# Study guide: a minibinder against 6-pyruvoyl tetrahydropterin synthase

Target, 6-pyruvoyl tetrahydropterin synthase from Archaea (possibly one domain of it): MQVKMDGWQAGLRFSAAHFIPSHNKCSRLHGHDYAIMVRIWGDPVDGIVVDYDDITRYVMSIIGVMDHKLLIPIRSDVIKHVCRNGVCEISYNDKKLSVAESDVCLCDTTSSSSEDLSKHISMKLAEKLKDAKNVKGLEIGVQEGPGQGAYSEVIINE

Starting binder, a 63-residue minibinder and the first baseline: GFIEEVLEFIEKVPEYDNEDAEYKARILKQYIEILEDYSEDSPIYQNVKENMEAYVEILKELQ

Backbone model:
Amino acid sequence: MQVKMDGWQAGLRFSAAHFIPSHNKCSRLHGHDYAIMVRIWGDPVDGIVVDYDDITRYVMSIIGVMDHKLLIPIRSDVIKHVCRNGVCEISYNDKKLSVAESDVCLCDTTSSSSEDLSKHISMKLAEKLKDAKNVKGLEIGVQEGPGQGAYSEVIINE
Amino acid sequence: GFIEEVLEFIEKVPEYDNEDAEYKARILKQYIEILEDYSEDSPIYQNVKENMEAYVEILKELQ
Repeated sequence: MQVKMDGWQAGLRFSAAHFIPSHNKCSRLHGHDYAIMVRIWGDPVDGIVVDYDDITRYVMSIIGVMDHKLLIPIRSDVIKHVCRNGVCEISYNDKKLSVAESDVCLCDTTSSSSEDLSKHISMKLAEKLKDAKNVKGLEIGVQEGPGQGAYSEVIINE
Repeated sequence: GFIEEVLEFIEKVPEYDNEDAEYKARILKQYIEILEDYSEDSPIYQNVKENMEAYVEILKELQ
């Protein structure tokens, strides 16, 4: 049995700015509205696989720190950053940015691509669901506007 | 090695009585955990280490 939430309609969304240093066009600073597509499967317990309010609370706690932020992946092999006196200095590919520290999210990812964000969010949601013995797996999609995104799957409680 | 030197350094940060210094020490702790996932010759390890060195220098100025 599976349950699904469409983040565009369910409100699992955030806005963020980012760049992909290795990309041609996307190496420029730009932004998206992101939506989280959720699929969770397992065996119902008292008719329920997982409470939708719990999914909403978990996902919003994960993505809330990224909302209205510049995403800076800290596992990057090329992005340099240092934050001091309320300002983050960021550099990559001969480019430099100065951004208020409160407007930056230091993300534990290798990049801010939808592929790496979907992997990151799926692993964090799996951690929140690890004690729900009836849940067998989940899939997180990160869409960068309606109709395009990357999806990552995590198997739990086999 | 480098990780042990940074760990010894950040243990003294609470003595600074400075919330920003403690925040930066928490960032360094997270980066130490990241370094454990990579070999020392990986480009990711080297770039993360450079970012850590910048934060260590800031903490020395706050001492």

Every structure and effect below is computed, by comparing modelled complexes with one another; nothing was measured, and whether any of these designs really binds is unknown.

## Round 1: K24F, Q30M, I34N, V48Q

Q: Explain what K24F, Q30M, I34N and V48Q together do to the predicted binding of the binder.

A: They impair it badly, by prediction, so the baseline stays. On the binder's helix 2, K24 sits at the edge of the target's C83, R84 and E101, and F24 lies against R84. M30 keeps Q30's contact with I74. I34 rests on I74 and R75; N34 leaves I74 and hydrogen-bonds to R75 and D108. On helix 3, V48 and Q48 are equally marginal. Elsewhere, N51 loses its side-chain contacts with H81. A polar amide replacing a greasy side chain at 34 may contribute, but four edits came together and none can be blamed alone.

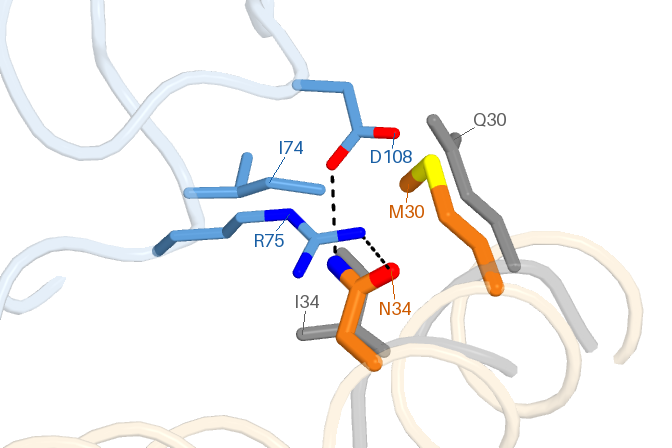
Close-up of I34N and Q30M, with the old side chains gray, the new ones orange, and the target's I74, R75 and D108 blue. These views use one predicted model apiece and draw its polar contacts as dashes; the text follows the consensus of the predictions, so the two can differ.

## Round 2: I34V

Q: With respect to the target, is the I34V variant predicted to bind more tightly than the baseline?

A: No, predicted binding is essentially unchanged, and the baseline stays. This helix 2 residue touches the target's I74 and R75 before and after the edit. Valine is a slightly smaller side chain of the same greasy kind, which probably explains why so little changes.

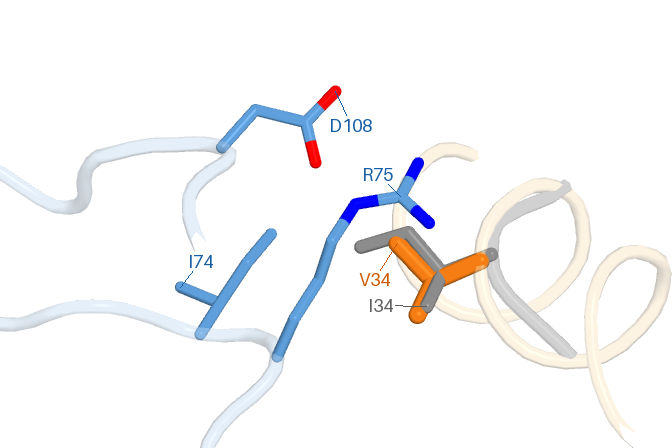
Close-up of I34V beside the target's I74, R75 and D108.

## Round 3: D37Y, V48G, N51K, Y55Q

Q: In the computational model, do D37Y, V48G, N51K and Y55Q together tighten or loosen the complex with the target?

A: They loosen it greatly, by prediction, and the baseline stays. In the baseline, D37 at the end of helix 2 forms a salt bridge with the target's R75. On helix 3, V48 is peripheral, N51 hydrogen-bonds to H81 and to the backbone of I79 and H81, and Y55 covers H81, V82 and C83 while bonding to C83's backbone. The variant's placement is too uncertain to read new contacts. D37Y does remove the negative charge facing R75, a plausible part of the loss, but the edits cannot be separated.

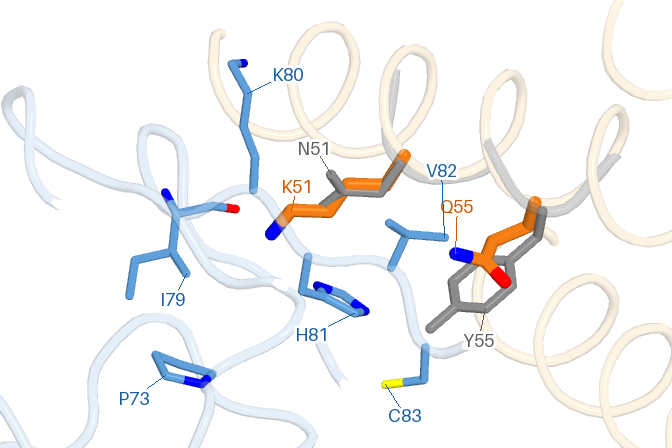
Close-up of N51K and Y55Q, the variant laid onto the earlier design's pose, with the target's P73, I79, K80, H81, V82 and C83.

## Round 4: Y23F, D37E, N51F, Y55F

Q: Would you keep the variant carrying Y23F, D37E, N51F and Y55F, or drop it?

A: Drop it; predicted binding suffers severely. The baseline's Y23 only grazes the target's E101, while D37, N51 and Y55 make the contacts described in round 3. Again the model settles on no reliable position for the variant. One likely factor is that phenylalanine at 51 has no polar group to replace asparagine's hydrogen bonds. D37E keeps its charge and Y55F keeps its ring, yet nothing here shows how either would fare alone.

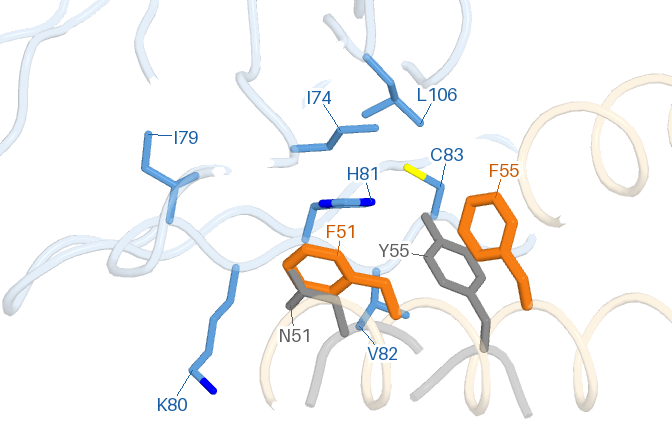
Close-up of N51F and Y55F with the target's I74, I79, K80, H81, V82, C83 and L106.

## Round 5: I58V

Q: Explain what I58V does to the predicted binding of the binder.

A: It enhances binding, by prediction, and V58 is carried forward into the new baseline. I58, on helix 3, lies against the target's V82 and R84; the smaller V58 touches only R84. Across the interface, the binder's I34 gains a contact with D108. The contacts don't really explain the gain, since the edited residue itself touches less than before.

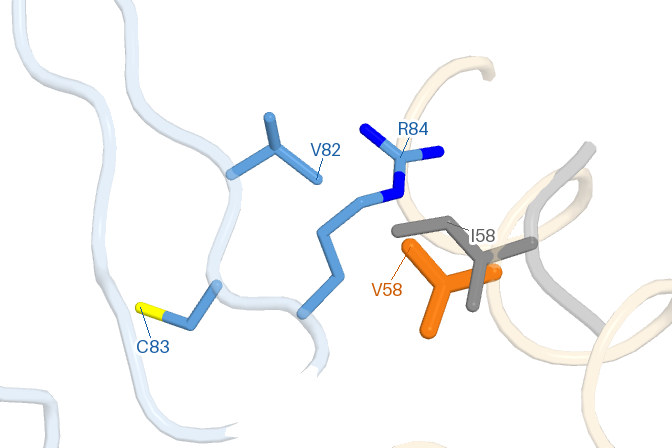
Close-up of I58V with the target's V82, C83 and R84.

## Round 6: I27K, Y38F, I44E, N47S

Q: With respect to the target, is the variant with I27K, Y38F, I44E and N47S predicted to bind more tightly than the baseline?

A: No; predicted binding is far weaker, and the baseline stays. I27 on helix 2 sits against the target's L106, and Y38 in the following loop hydrogen-bonds to R75. On helix 3, I44 covers R75 and D77, while N47 hydrogen-bonds to K80 and to the backbone of S76 and I79, and touches D77 and V78. No trustworthy arrangement emerges for the variant. Putting a charged lysine where isoleucine met greasy L106 may be one cost among several that cannot be untangled.

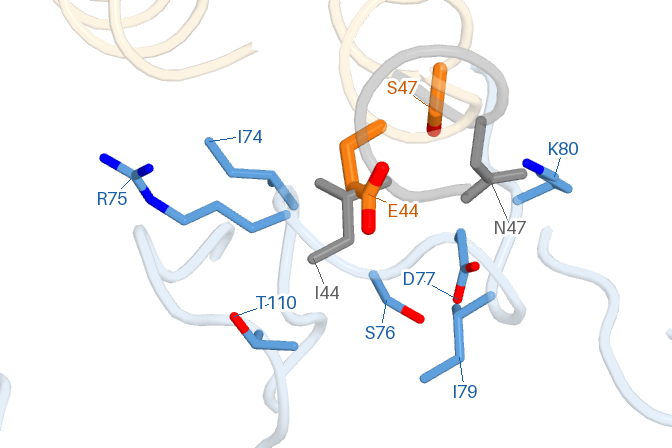
Close-up of N47S and I44E with the target's I74, R75, S76, D77, I79, K80 and T110.

## Round 7: E61D

Q: In the computational model, does E61D tighten or loosen the complex with the target?

A: Neither; the predicted strength is about the same, and the baseline stays. Near the end of helix 3, E61 forms a salt bridge with the target's R84, and D61 does too. Aspartate is shorter but carries the same negative charge, which is probably what matters here. The binder's I34 loses its contact with D108, without a visible penalty.

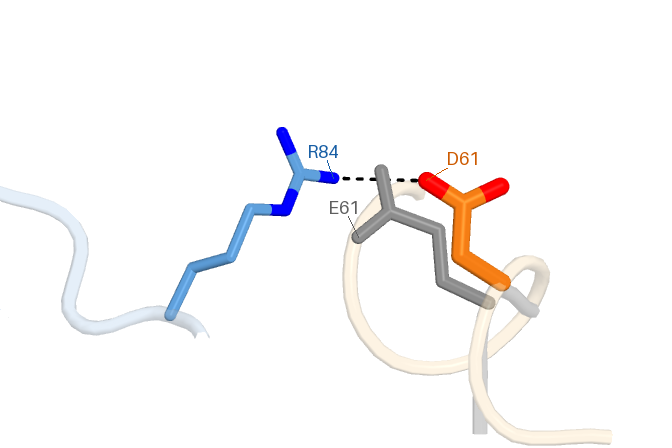
Close-up of E61D with the target's R84.

## Round 8: P43K

Q: Would you keep the P43K variant or drop it?

A: Either way; predicted binding doesn't shift, so the baseline stays. Position 43, at the start of helix 3, is only marginally near the target's D77 with either residue. Lysine's positive charge could in principle suit D77, but the model shows no firm contact, which fits the flat result.

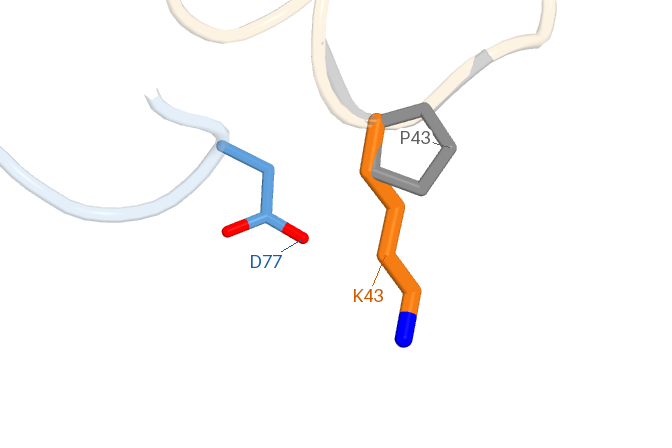
Close-up of P43K with the target's D77.

## Round 9: Y55L

Q: Explain what Y55L does to the predicted binding of the binder.

A: It impairs binding severely, by prediction, and the baseline stays. In this baseline, Y55 on helix 3 touches the target's H81, V82 and C83, and hydrogen-bonds to H81 and to C83's backbone. L55 holds no lasting contact. Over on helix 2, K24's salt bridge with E101 and Q30's contact with I74 also vanish, as does the closeness of D20 to like-charged E101. This is a single edit, so the loss belongs to it: leucine has neither the aromatic ring nor the polar group, and probably cannot anchor here.

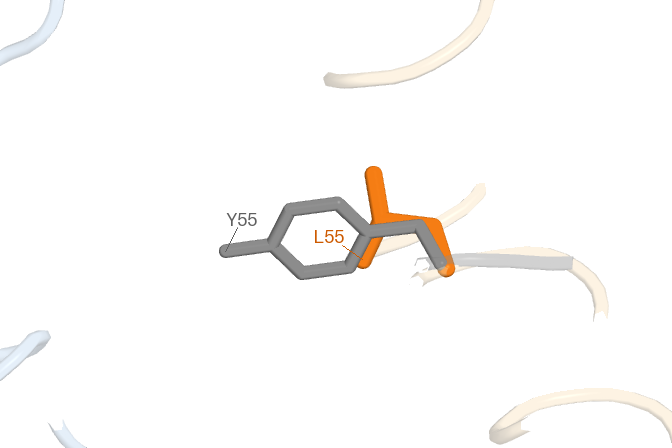
Close-up of Y55L, the old binder laid onto the new pose, with no target residue near enough to be drawn.

## Round 10: I44T

Q: With respect to the target, is the I44T variant predicted to bind more tightly than the baseline?

A: No, predicted binding is essentially unchanged, and the baseline stays. I44 on helix 3 touches the target's R75 and D77; T44 keeps R75 but lets go of D77. The hydrogen bond from the binder's Y38 to R75 disappears as well. Threonine is smaller and more polar, so this spot probably does not depend on a large greasy side chain.

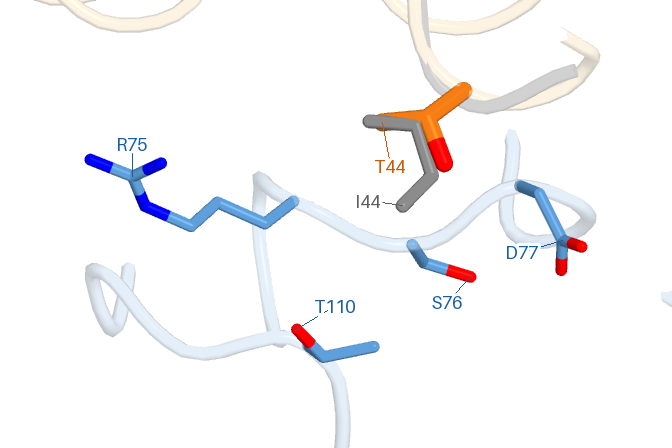
Close-up of I44T with the target's R75, S76, D77 and T110.

## Round 11: I44V

Q: In the computational model, does I44V tighten or loosen the complex with the target?

A: Neither; the predicted strength is about the same, and the baseline stays. V44 holds both of I44's contacts, with the target's R75 and D77. The binder's I34 drops its contact with D108, as in round 7, again at no apparent cost. The close similarity of the two side chains likely accounts for the result.

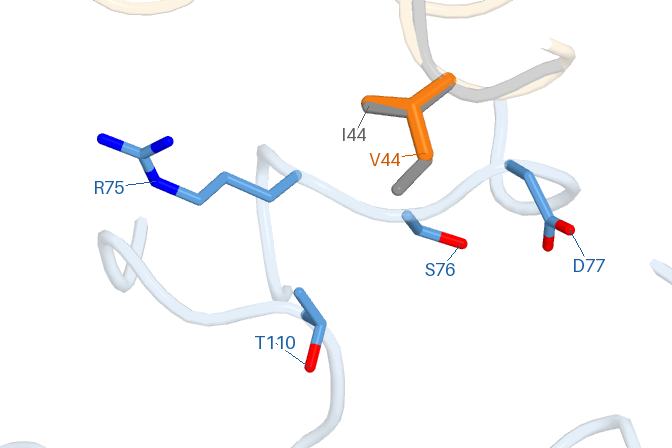
Close-up of I44V with the target's R75, S76, D77 and T110.

## Round 12: Y55H

Q: Would you keep the Y55H variant or drop it?

A: Either way; predicted binding doesn't shift, and the baseline stays. H55 still touches the target's H81 and V82 and still hydrogen-bonds to C83's backbone, though the hydrogen bond to H81 is gone. Set beside Y55L, this suggests that an aromatic ring with a polar group is what position 55 needs, rather than tyrosine specifically.

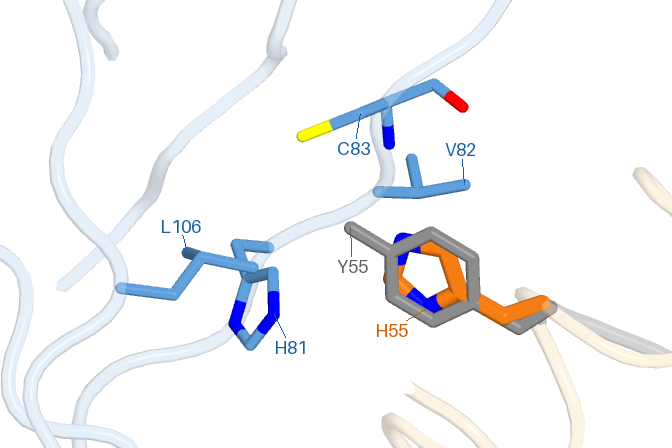
Close-up of Y55H with the target's H81, V82, C83 and L106.

## Round 13: I27W, Q30V, I34Q, Y38L

Q: Explain what I27W, Q30V, I34Q and Y38L together do to the predicted binding of the binder.

A: They impair it badly, by prediction, and the baseline stays. W27 reaches more of the target than I27 did, adding I74, C107 and D108 to L106. V30 keeps I74. Q34 gives up R75 and D108, holding I74 by contact and by a backbone hydrogen bond. L38 touches nothing steadily, where Y38 bonded to R75. The binder's D37 also loses its salt bridge with R75, and I44 its contact there. Losing the opposite charge beside R75 probably outweighs the added bulk at 27, though no single edit can be singled out.

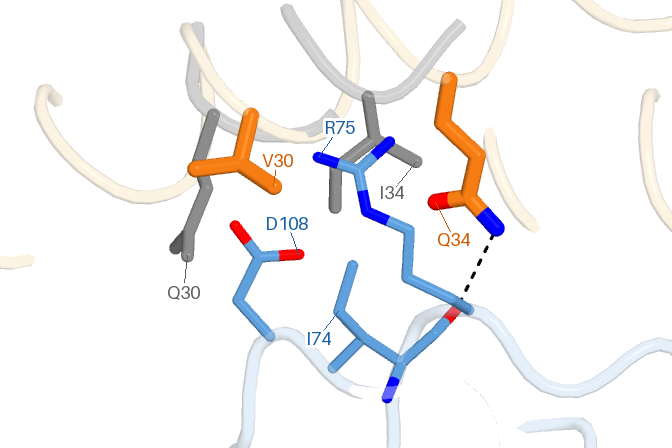
Close-up of I34Q and Q30V with the target's I74, R75 and D108.

## Round 14: K24A, Q30M, I34V, I44T

Q: With respect to the target, is the variant with K24A, Q30M, I34V and I44T predicted to bind more tightly than the baseline?

A: Yes, it is predicted to bind more tightly, and all four edits join V58 in the new baseline. A24 gives up K24's salt bridge with the target's E101 and its contact with C83. M30 keeps I74, V34 keeps only R75, and T44 keeps R75 but not D77. Meanwhile the binder's D20 gains contact with R84 and a hydrogen bond to N85's backbone, and Y23 reaches C83. The negative D20 meeting positive R84 may help. I34V and I44T were each neutral alone in earlier baselines, but the credit still cannot be divided.

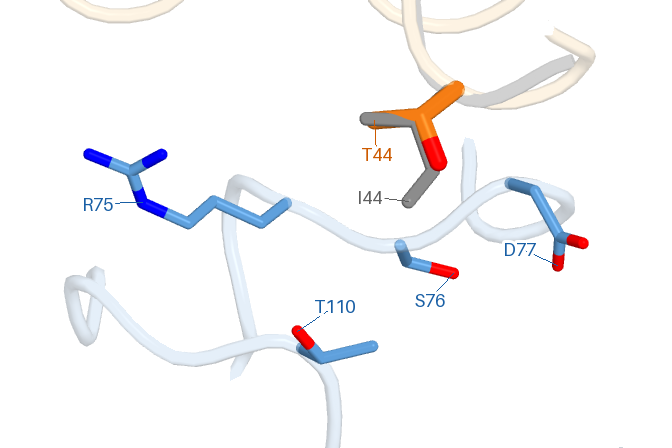
Close-up of I44T in this four-edit variant, with the target's R75, S76, D77 and T110.

## Round 15: Y31F, E50R, A54H, E61A

Q: In the computational model, do Y31F, E50R, A54H and E61A together tighten or loosen the complex with the target?

A: They loosen it greatly, by prediction, and the baseline stays. On helix 2, F31 still covers the target's I74 and H81 but loses Y31's hydrogen bond to H81. On helix 3, E50's salt bridge with K80 becomes a positive R50 beside positive K80, H54 adds R84 to A54's contact with V82, and A61 abandons the salt bridge with R84. D20 also loses its hold on R84 and N85. Removing negative charges that face positive residues is a likely cause, though the edits' shares are unknown.

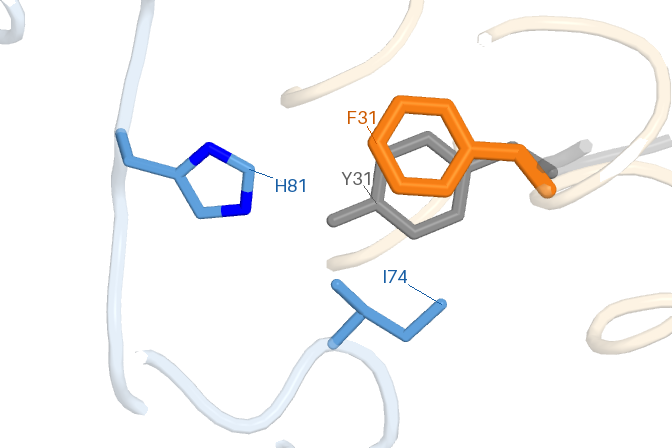
Close-up of Y31F with the target's I74 and H81.

## Round 16: D20W, Y31H, T44R, N47D

Q: Would you keep the variant carrying D20W, Y31H, T44R and N47D, or drop it?

A: Drop it; predicted binding suffers severely. The baseline's D20 holds the target's R84 and N85, Y31 holds I74 and H81, T44 touches R75, and N47 makes the hydrogen bonds described in round 6. The variant's own contacts cannot be read with any certainty. T44R would bring a positive charge towards positive R75, one possible problem among four simultaneous changes.

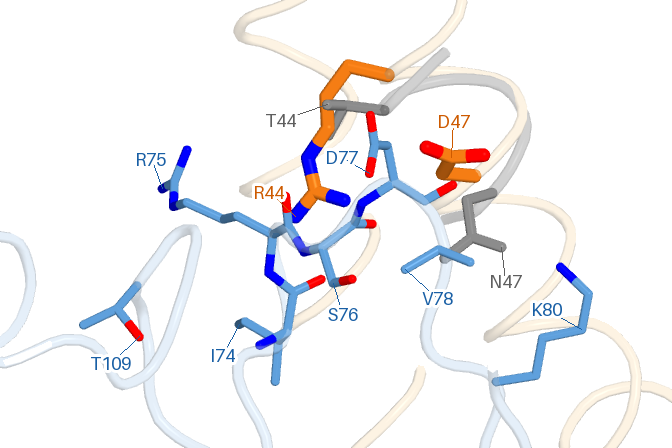
Close-up of T44R and N47D, the variant laid onto the earlier design's pose, with the target's I74, R75, S76, D77, V78, K80 and T109.

## Round 17: N47H

Q: Explain what N47H does to the predicted binding of the binder.

A: It impairs binding severely, by prediction, and the baseline stays. H47 still hydrogen-bonds to the target's backbone, now at D77 and I79, and touches D77, V78, I79 and K80. But N47's hydrogen bonds to S76's backbone and to K80 are lost, and so are three neighbouring contacts: P43 with D77, T44 with R75, and N51 with K80. Histidine is bulkier than asparagine, and probably disturbs a closely fitted spot.

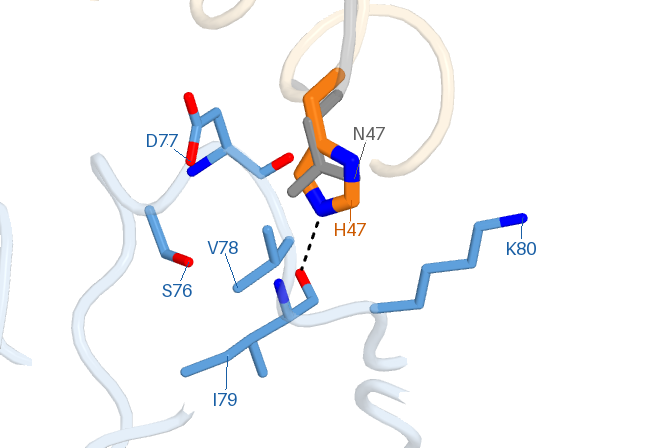
Close-up of N47H with the target's S76, D77, V78, I79 and K80.

## Round 18: S39P

Q: With respect to the target, is the S39P variant predicted to bind more tightly than the baseline?

A: No, predicted binding is essentially unchanged, and the baseline stays. Position 39 lies in the loop between helices 2 and 3, and neither serine nor proline has a steady contact with the target. That absence is the likely reason for the flat result.

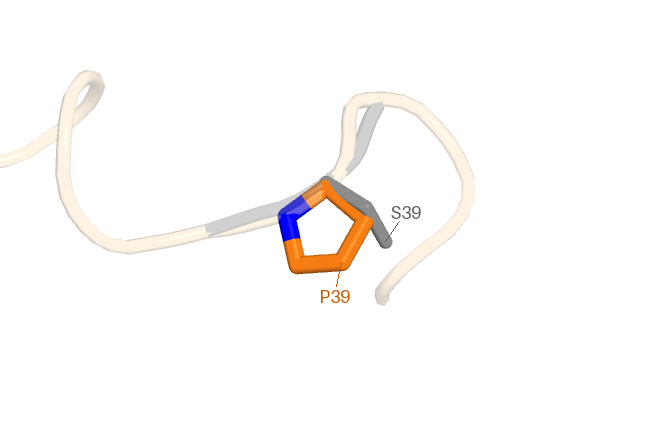
Close-up of S39P, with no target residue near enough to be drawn.

## The overall best

The best design is the round 14 baseline, carrying K24A, Q30M, I34V, I44T and I58V. It is predicted to bind far better than the starting binder.

Final binder: GFIEEVLEFIEKVPEYDNEDAEYAARILKMYIEVLEDYSEDSPTYQNVKENMEAYVEVLKELQ

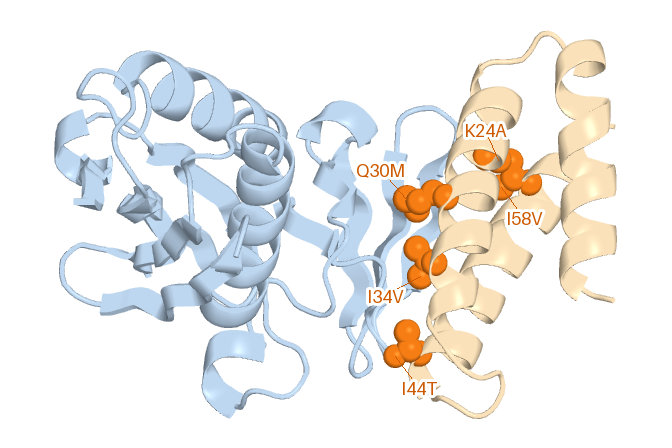
The whole final complex, target pale blue and binder pale orange, with the side chains that differ from the start as orange spheres.

## What this target wants from a binder

The predictions favor two binder helices laid over the target's 74–85 stretch, with matched charges and well-placed polar groups. The clearest lessons come from single edits. Position 47 wants asparagine, which hydrogen-bonds to the target's S76, I79 and K80; histidine is predicted to cost a great deal, and serine and aspartate appear only in failed groups. Position 55 wants a ring with a polar group: tyrosine and histidine serve about equally, while leucine fails.

The target's positive residues favor acids opposite them: D37 for R75, E50 for K80, and E61 or D61 for R84. D20 also meets R84 in the best design. Avoid removing or reversing these charges, though the evidence against doing so comes from grouped edits. The same doubt covers N51, Y31 and I27, whose replacements were tried only in failing groups.

Some positions are forgiving. Position 34 accepts isoleucine or valine, while asparagine and glutamine appear only in failed groups. Position 44 accepts isoleucine, valine or threonine. Positions 39 and 43 have little predicted influence in the edits tried. Valine at 58 is favored over isoleucine, for reasons the contacts leave open. Alanine at 24 and methionine at 30 belong to the best design, but neither was tested alone, and methionine at 30 also appears in a failed group.